The target is a YbhB/YbcL family Raf kinase inhibitor-like protein from Agromyces.

Target sequence: MLDVDPYAALQGFAPLPSFEVTSDDFADGGEIPLRNRASGCGGDELSPQLAWSGFPPETRGFIVTCLDPDAPTGAGWWHWAVNGLGMATELPAGAGAYGGEALPEGAFMVCNEDREPAYAGPNPPDGTGVHRYVFVVTALDEERLHTKADQTPSALAFQAYFHGIARGVLVGTVTAG

Starting minibinder: SLTNEEKFLLIVEFFAVEAKAQGLDPEYFKESMHRYKKTWFETFGLPEDPEVDRKLEEILAKV

Backbone model:
Amino acid sequence: MLDVDPYAALQGFAPLPSFEVTSDDFADGGEIPLRNRASGCGGDELSPQLAWSGFPPETRGFIVTCLDPDAPTGAGWWHWAVNGLGMATELPAGAGAYGGEALPEGAFMVCNEDREPAYAGPNPPDGTGVHRYVFVVTALDEERLHTKADQTPSALAFQAYFHGIARGVLVGTVTAG
Amino acid sequence: SLTNEEKFLLIVEFFAVEAKAQGLDPEYFKESMHRYKKTWFETFGLPEDPEVDRKLEEILAKV
């Protein structure tokens, strides 16, 4: 739908080193499988497995976010926001289950667009074309950001902007036809 | 066009407004900006610049 890459734009404005992010569930640029999609479209609401490596040695913590910049809101749609990962380098499939019990100790989710502490699976509106689901792991210069669970993913991303020292990106797609 | 030093200072001014709106502790924010300056200057290979330091402290004094 939109021809804007917000992380390429951000990288051009204030570049950071990159590192590798992979998933067992889909390849970078690949289609997100049904199991990772919303229950409303027949999916399982299962957050994808994520793993990352190659971040700077001075890294002290990580966050994970997922944004759909193609959502017709003018500001995209946040599908996932995880704070407090410390030095974890992987999240298993389903780590984003409601309430955060499947996250590593100390990690928690900032509430999504439905105000729930959960991964929200893709279910883009019919006729809106290709949606990108941009998973980003941000390496931080501190163990956790000060954004609280009842704040917003944008507030988390804001603090990640000035504490982020590297960024890893994995893009999945869903076509809404 | 803006220099990398000028971009840094504009970014910090924007951050100060947003940090206040989010209720971040002012002393934490000031420490965060000093660490961010280090990251920014290393990223762009910028030498130490007392004028940037002075302007940064002027911005932070308003927080």

Every structure and every change in binding described here is a computed prediction, not a measurement.

We begin with T39R/F44M, both in the binder's second helix. The starting design cannot be placed reliably on the target, so T39 and F44 have no known partners. Against it, this mutant wins on predicted affinity and becomes the current lead. R39 hydrogen bonds to the backbone of target F162 and G164 and lies against I165, while M44 rests on target P15. Arginine's reach and hydrogen bond donors plausibly help anchor the helix, although either mutation could account for the gain.

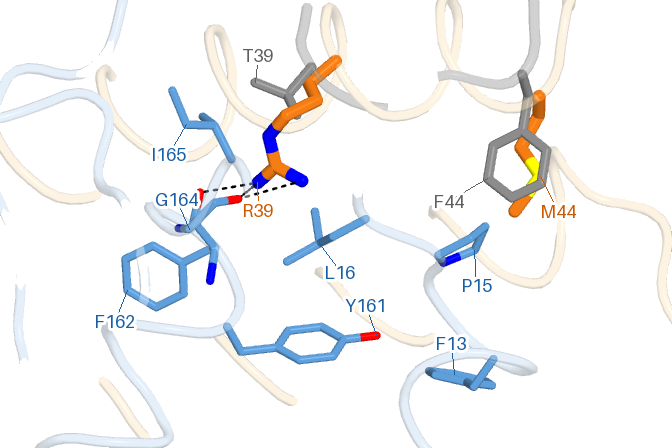
T39R/F44M near target P15, F162, G164 and I165, with old side chains in gray, new ones in orange and target residues in blue. Throughout, dashed lines are the polar contacts of just the one model drawn; the text counts only contacts that most of the models share.

The next mutant is F15Q/Y28G/M44Q. In the first helix, binder F15 sits against target F158, Y161 and F162. In the second, Y28 hydrogen bonds to target E142 and H163 and contacts H146, and M44 covers target P15. Predicted affinity goes down sharply, and the lead is unchanged. The model finds no dependable binding mode, probably because so much aromatic and nonpolar surface is removed at once.

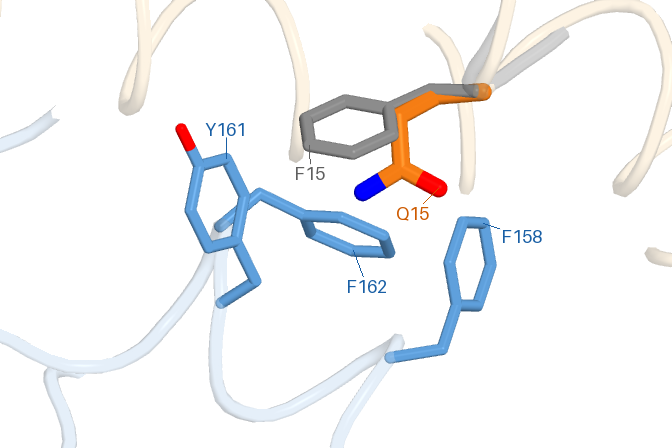
F15Q, laid onto the earlier design's pose, beside target F158, Y161 and F162.

K7Q/K62G replaces lysines in the first and third helices, neither of which keeps any contact with the target. Compared with the current lead, its computed binding is judged about equivalent, and the mutations are not kept. Q7 only grazes target F13, and G62 touches nothing on the target. Binder R39, W40 and M44 lose contacts with target G164, A14 and P15, respectively, which suggests that these peripheral interactions are dispensable.

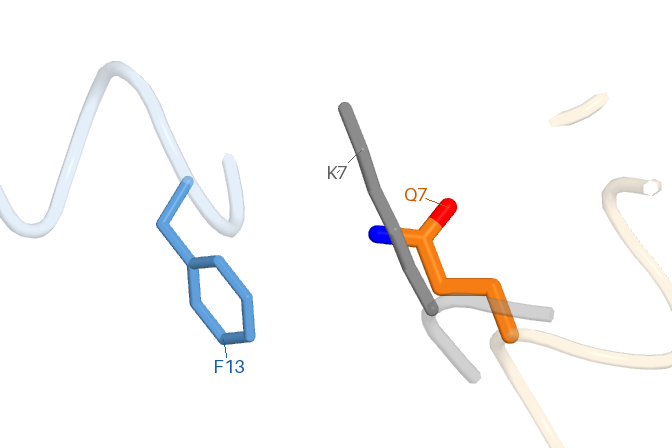
K7Q near target F13.

M33Y/R35P alters the middle of the second helix. M33 leans on target F162, while R35 forms salt bridges with target D141 and E142 and a hydrogen bond to H163. With these mutations in place, the binder is predicted to underperform the current lead by a wide margin, so both are dropped. No reliable complex emerges. Proline removes the positive charge and tends to disrupt a helix, making it the likelier cause, but the bulkier Y33 may contribute.

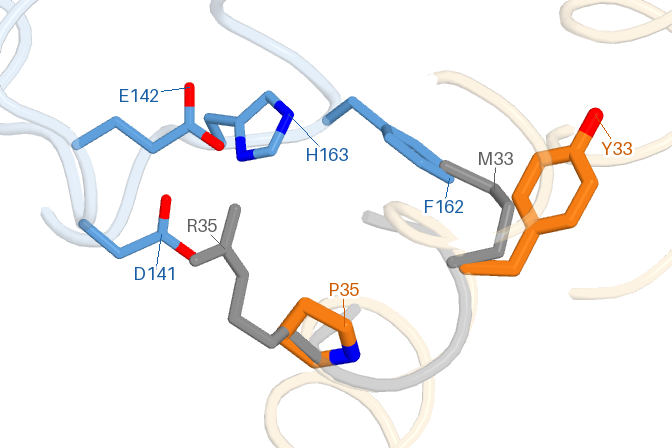
R35P and M33Y with target D141, E142, F162 and H163.

In Y36F/M44Y, the residues being replaced lie against target F162 and P15, respectively. Against the current lead, the mutant roughly ties on modelled affinity and is set aside. F36 keeps the contact with F162, so the tyrosine hydroxyl seems unnecessary. Y44 only brushes target F13 and P15, and binder W40 loses touch with target A14.

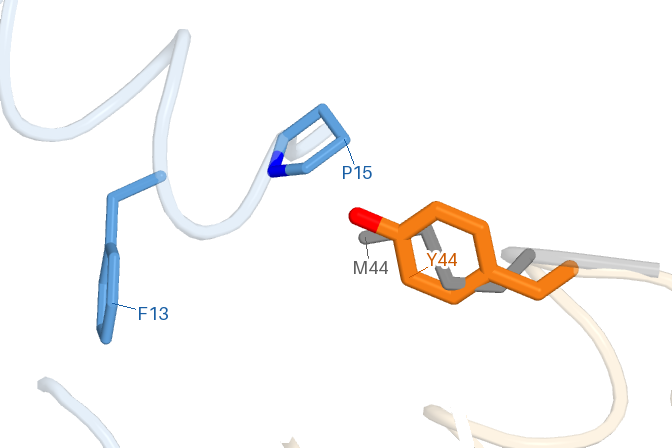
M44Y beside target F13 and P15.

E18V/Y28D changes a first-helix glutamate that rests on target F158, along with the tyrosine that engages target E142, H146 and H163. Predicted affinity falls steeply, and the lead stays. The binder no longer has a well-defined position on the target. Aspartate is probably too short to replace the tyrosine and would bring a negative charge near E142, though V18 may share the blame.

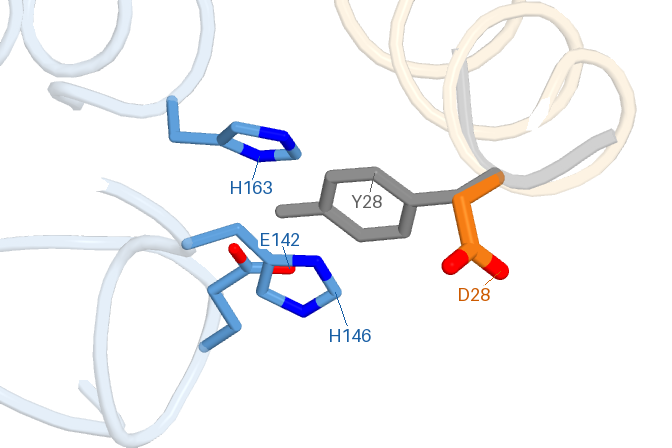
Y28D, laid onto the earlier design's pose, with target E142, H146 and H163.

Next comes Q22E/S32L. Q22, in the first helix, contacts target A155 and F158. S32, in the second, fits against target F162 and H163 and hydrogen bonds to the histidine. The mutant's computed binding is judged far worse than the current lead's, and it is discarded. No trustworthy placement is found. Leucine cannot make serine's hydrogen bond and may crowd the site, while E22 would put a charge against nonpolar side chains.

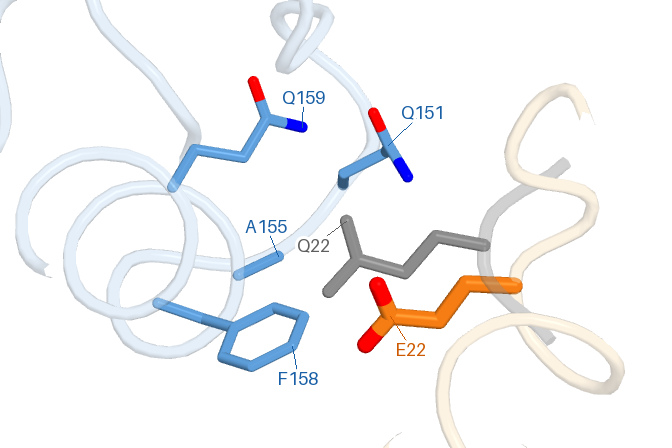
Q22E with target Q151, A155, F158 and Q159.

F8L/Y36F/M44Y revisits an earlier pair and adds a mutation in the first helix. F8 has no lasting target contact, Y36 touches target F162, and M44 touches target P15. This binder is predicted to outperform the current lead and takes its place. F36 still meets F162 and Y44 skims P15, while binder R39 and W40 lose their contacts with target G164 and A14. Since Y36F/M44Y alone tied, F8L appears to make the difference. L8 does not engage the target either, so any benefit is presumably indirect, perhaps through packing within the binder.

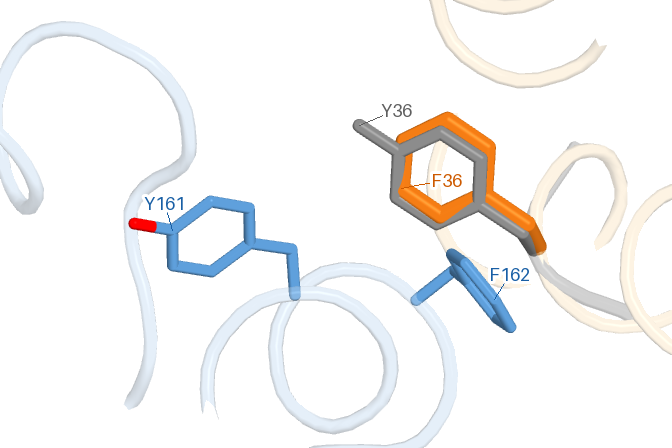
Y36F beside target Y161 and F162.

Y28L changes only the tyrosine that hydrogen bonds to target E142 and H163 and lies against H146. Against the current lead, it loses heavily on predicted affinity and is rejected. The model cannot settle on a complex. Leucine offers nonpolar bulk without a ring or a hydroxyl, and this polar patch seems to need one or both. That fits the earlier losses in mutants carrying glycine or aspartate here.

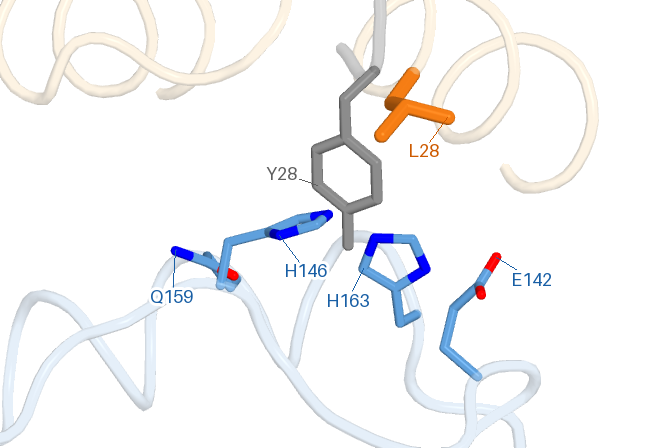
Y28L with target E142, H146, Q159 and H163.

F15M replaces the binder ring that meets target F158, Y161 and F162. Predicted affinity drops a long way, leaving the lead as it is. Again there is no dependable binding mode. Methionine is hydrophobic but flexible, so the result suggests that this aromatic cluster needs a broad, rigid partner, something the earlier glutamine also lacked.

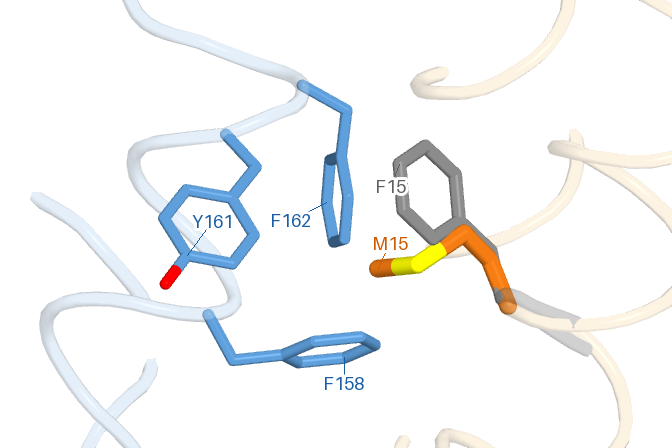
F15M, laid onto the earlier design's pose, against target F158, Y161 and F162.

In A19R/L24G, the first-helix alanine lightly touches target F158, and the leucine, in the loop that follows, rests on target Q159. Modelled binding is judged much worse than that of the current lead, and neither mutation is retained. The binder cannot be placed with any certainty. Arginine may be too large for the space beside F158, and glycine may loosen the loop, but the two effects cannot be separated.

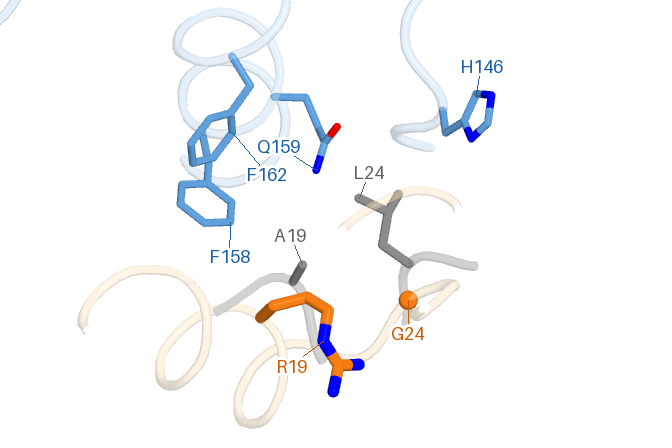
L24G and A19R near target H146, F158, Q159 and F162.

I11V/W40Y approaches target F13 from both helices: I11 lies against it, and W40 just reaches it. With these mutations, the binder is expected to outperform the current lead, and both are carried forward. V11 keeps its contact, Y40 now sits firmly on F13, and binder T43 gains a contact with target P15. The slightly smaller side chains may let this end of the binder settle closer, though neither is tested alone.

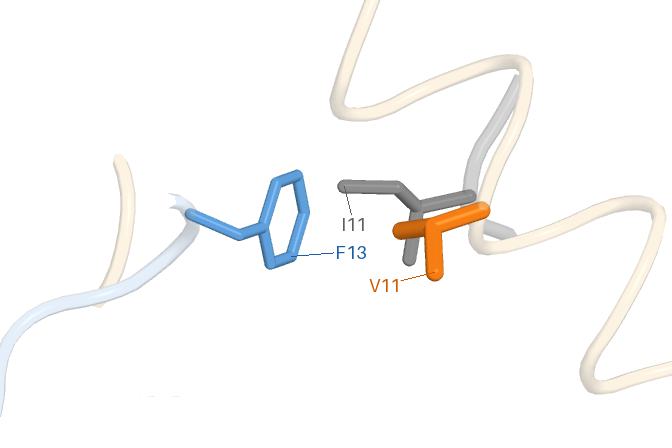
I11V beside target F13.

M33L/Y40L puts leucine in place of two second-helix residues, which contact target F162 and F13, respectively. Against the current lead, the mutant loses badly on computed affinity and goes no further. No reliable complex is predicted. Branched leucine may fit poorly where methionine could bend around F162, or it may be an inadequate substitute for the ring at position 40.

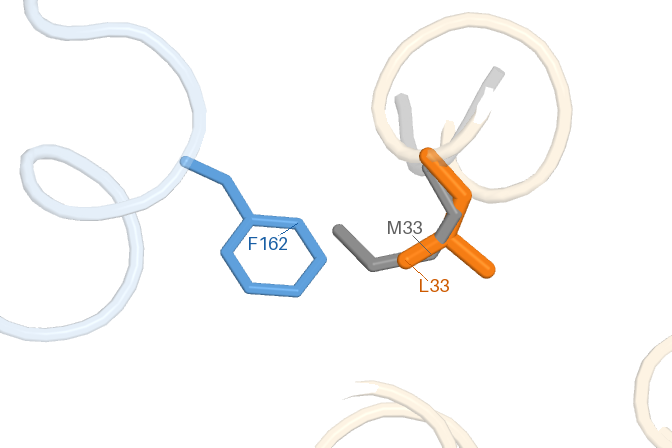
M33L beside target F162.

L8V/L24I makes two conservative substitutions. L8 has no regular target partner, and loop residue L24 now only skirts target H146, Q159 and F162. Predicted affinity goes down greatly, so the lead stands. V8 remains off the interface, and I24 lies against target F158 and Q159. These contacts do not explain the loss. Both new side chains branch close to the backbone, which might strain the binder's own helix or loop.

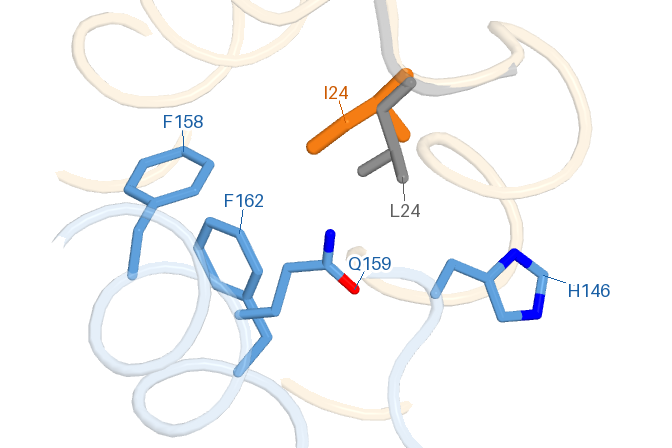
L24I with target H146, F158, Q159 and F162.

F14E swaps a first-helix phenylalanine with no persistent target contact for a charged residue. Its computed binding is judged better than the current lead's, and it becomes the new lead. E14 does not engage the target either, but the interface shifts. Binder F36 picks up target F13 and A14, F29 leaves target F162, S32 no longer nestles against target H163, and R35 loses its hydrogen bond to that histidine. The cause is unclear, though removing a spare hydrophobic side chain may favor one binding orientation over others.

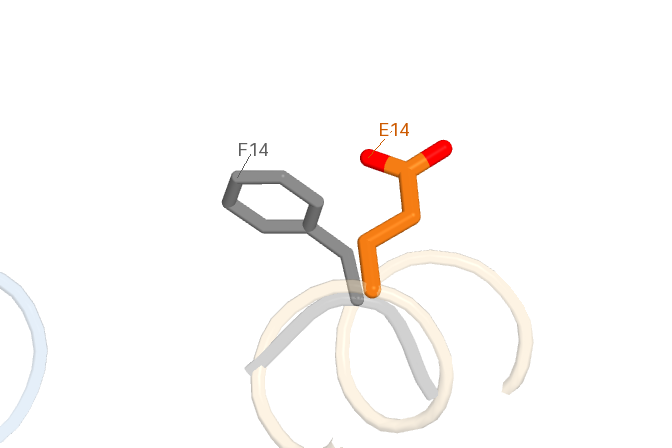
F14E, with no target residue close enough to be drawn.

V11A/E18W shrinks the residue on target F13 and enlarges the one on target F158. The resulting binder is predicted to fall far short of the current lead and is not pursued. A11 now meets target Y161 and F162, and W18 contacts target F158 and Q159. Binder Q22 and Y28 gain hydrogen bonds to target Q151 and H146, but F15, A19 and Q22 lose their contacts with target Y161, F158 and A155, respectively. The first helix seems to have shifted, with the new interactions failing to repay those it gives up.

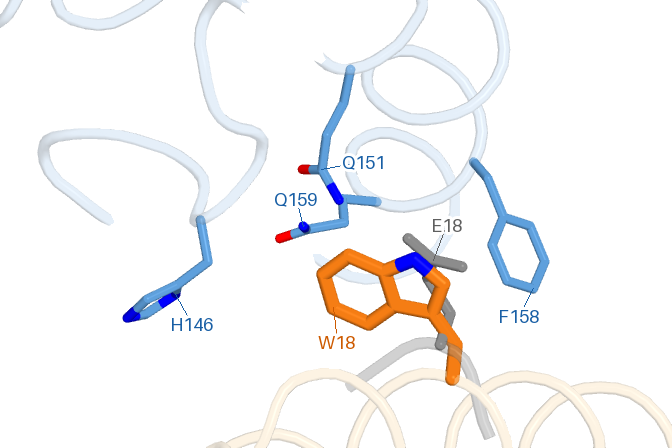
E18W, with the old binder laid onto the new pose, near target H146, Q151, F158 and Q159.

Q22E/Y40M changes the glutamine lying against target A155 and F158 and the tyrosine on target F13. Against the current lead, it loses on predicted affinity and is left behind. E22 keeps only the A155 contact, M40 touches target F13 and A14, and binder Y44 moves from target P15 to F13. Both mutations recall earlier losing mutants, one with the same charge at 22 and one with no ring at 40, so either could be responsible.

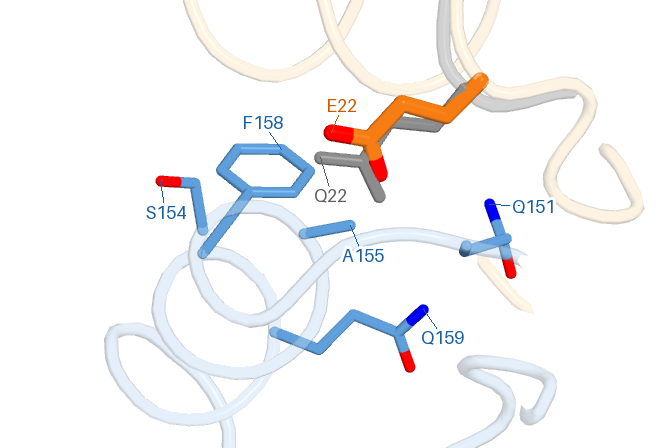
Q22E near target Q151, S154, A155, F158 and Q159.

F15W enlarges the binder ring that faces target F158, Y161 and F162. Predicted affinity goes up relative to the current lead, and the mutation is kept. W15 holds those contacts and extends to target F13, while binder F29 and S32 regain their packing against target F162 and H163. The larger indole appears to link the aromatic cluster to F13, consistent with the failure of nonaromatic residues at this position.

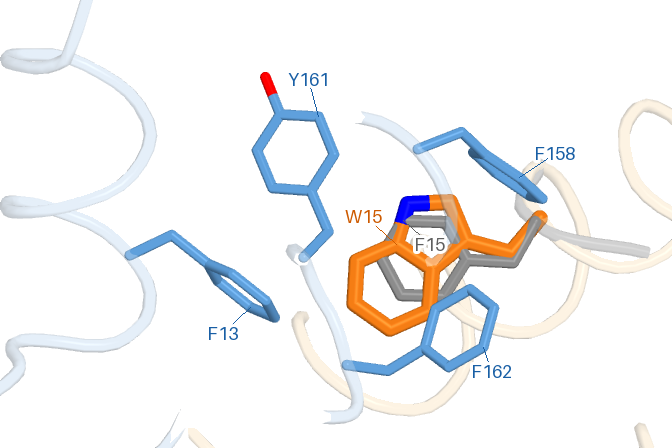
F15W among target F13, F158, Y161 and F162.

This mutant is the best design overall. It carries F8L/I11V/F14E/F15W/Y36F/T39R/W40Y/F44Y, has a well-defined modelled interface, and is predicted to bind far better than the starting design.

Final minibinder: SLTNEEKLLLVVEEWAVEAKAQGLDPEYFKESMHRFKKRYFETYGLPEDPEVDRKLEEILAKV

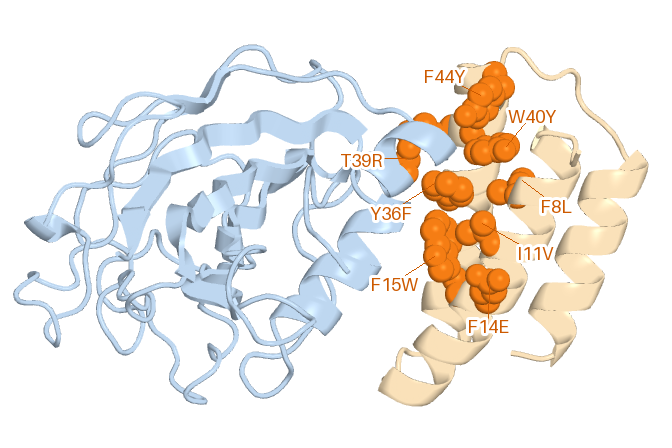
The final complex, with the target in pale blue, the binder in pale orange and side chains that differ from the start as orange spheres.

The predictions favor a binder that covers the target's aromatic surface at F13, F158, Y161 and F162. Binder position 15 is central and does best with a large ring, tryptophan above phenylalanine. Around it, V11 and Y40 meet target F13, F29 and M33 meet target F162, and F36 spans both. E18, A19 and Q22 line target F158, and the backbone of Q22 hydrogen bonds to target Q151. At the edge, binder T43 covers target P15, and Y44 hydrogen bonds to the backbone of target F13.

The polar side of the site calls for hydrogen bonds and positive charge. The favored arrangement has tyrosine at binder position 28 for target E142 and H163, a small serine at 32 for H163, and arginines at 35 and 39. R35 pairs with target D141 and E142, while R39 reaches D141 and the backbone of F162. Off the interface, leucine at 8 and glutamate at 14 are each preferred to phenylalanine.

The clearest things to avoid are losing the ring at 15 and replacing the tyrosine at 28. With less certainty, because they were tested only in combination, the predictions also disfavor proline in the second helix, added bulk at 18, 19 or 32, a negative charge at 22, a nonaromatic residue at 40, and replacing L24 or M33.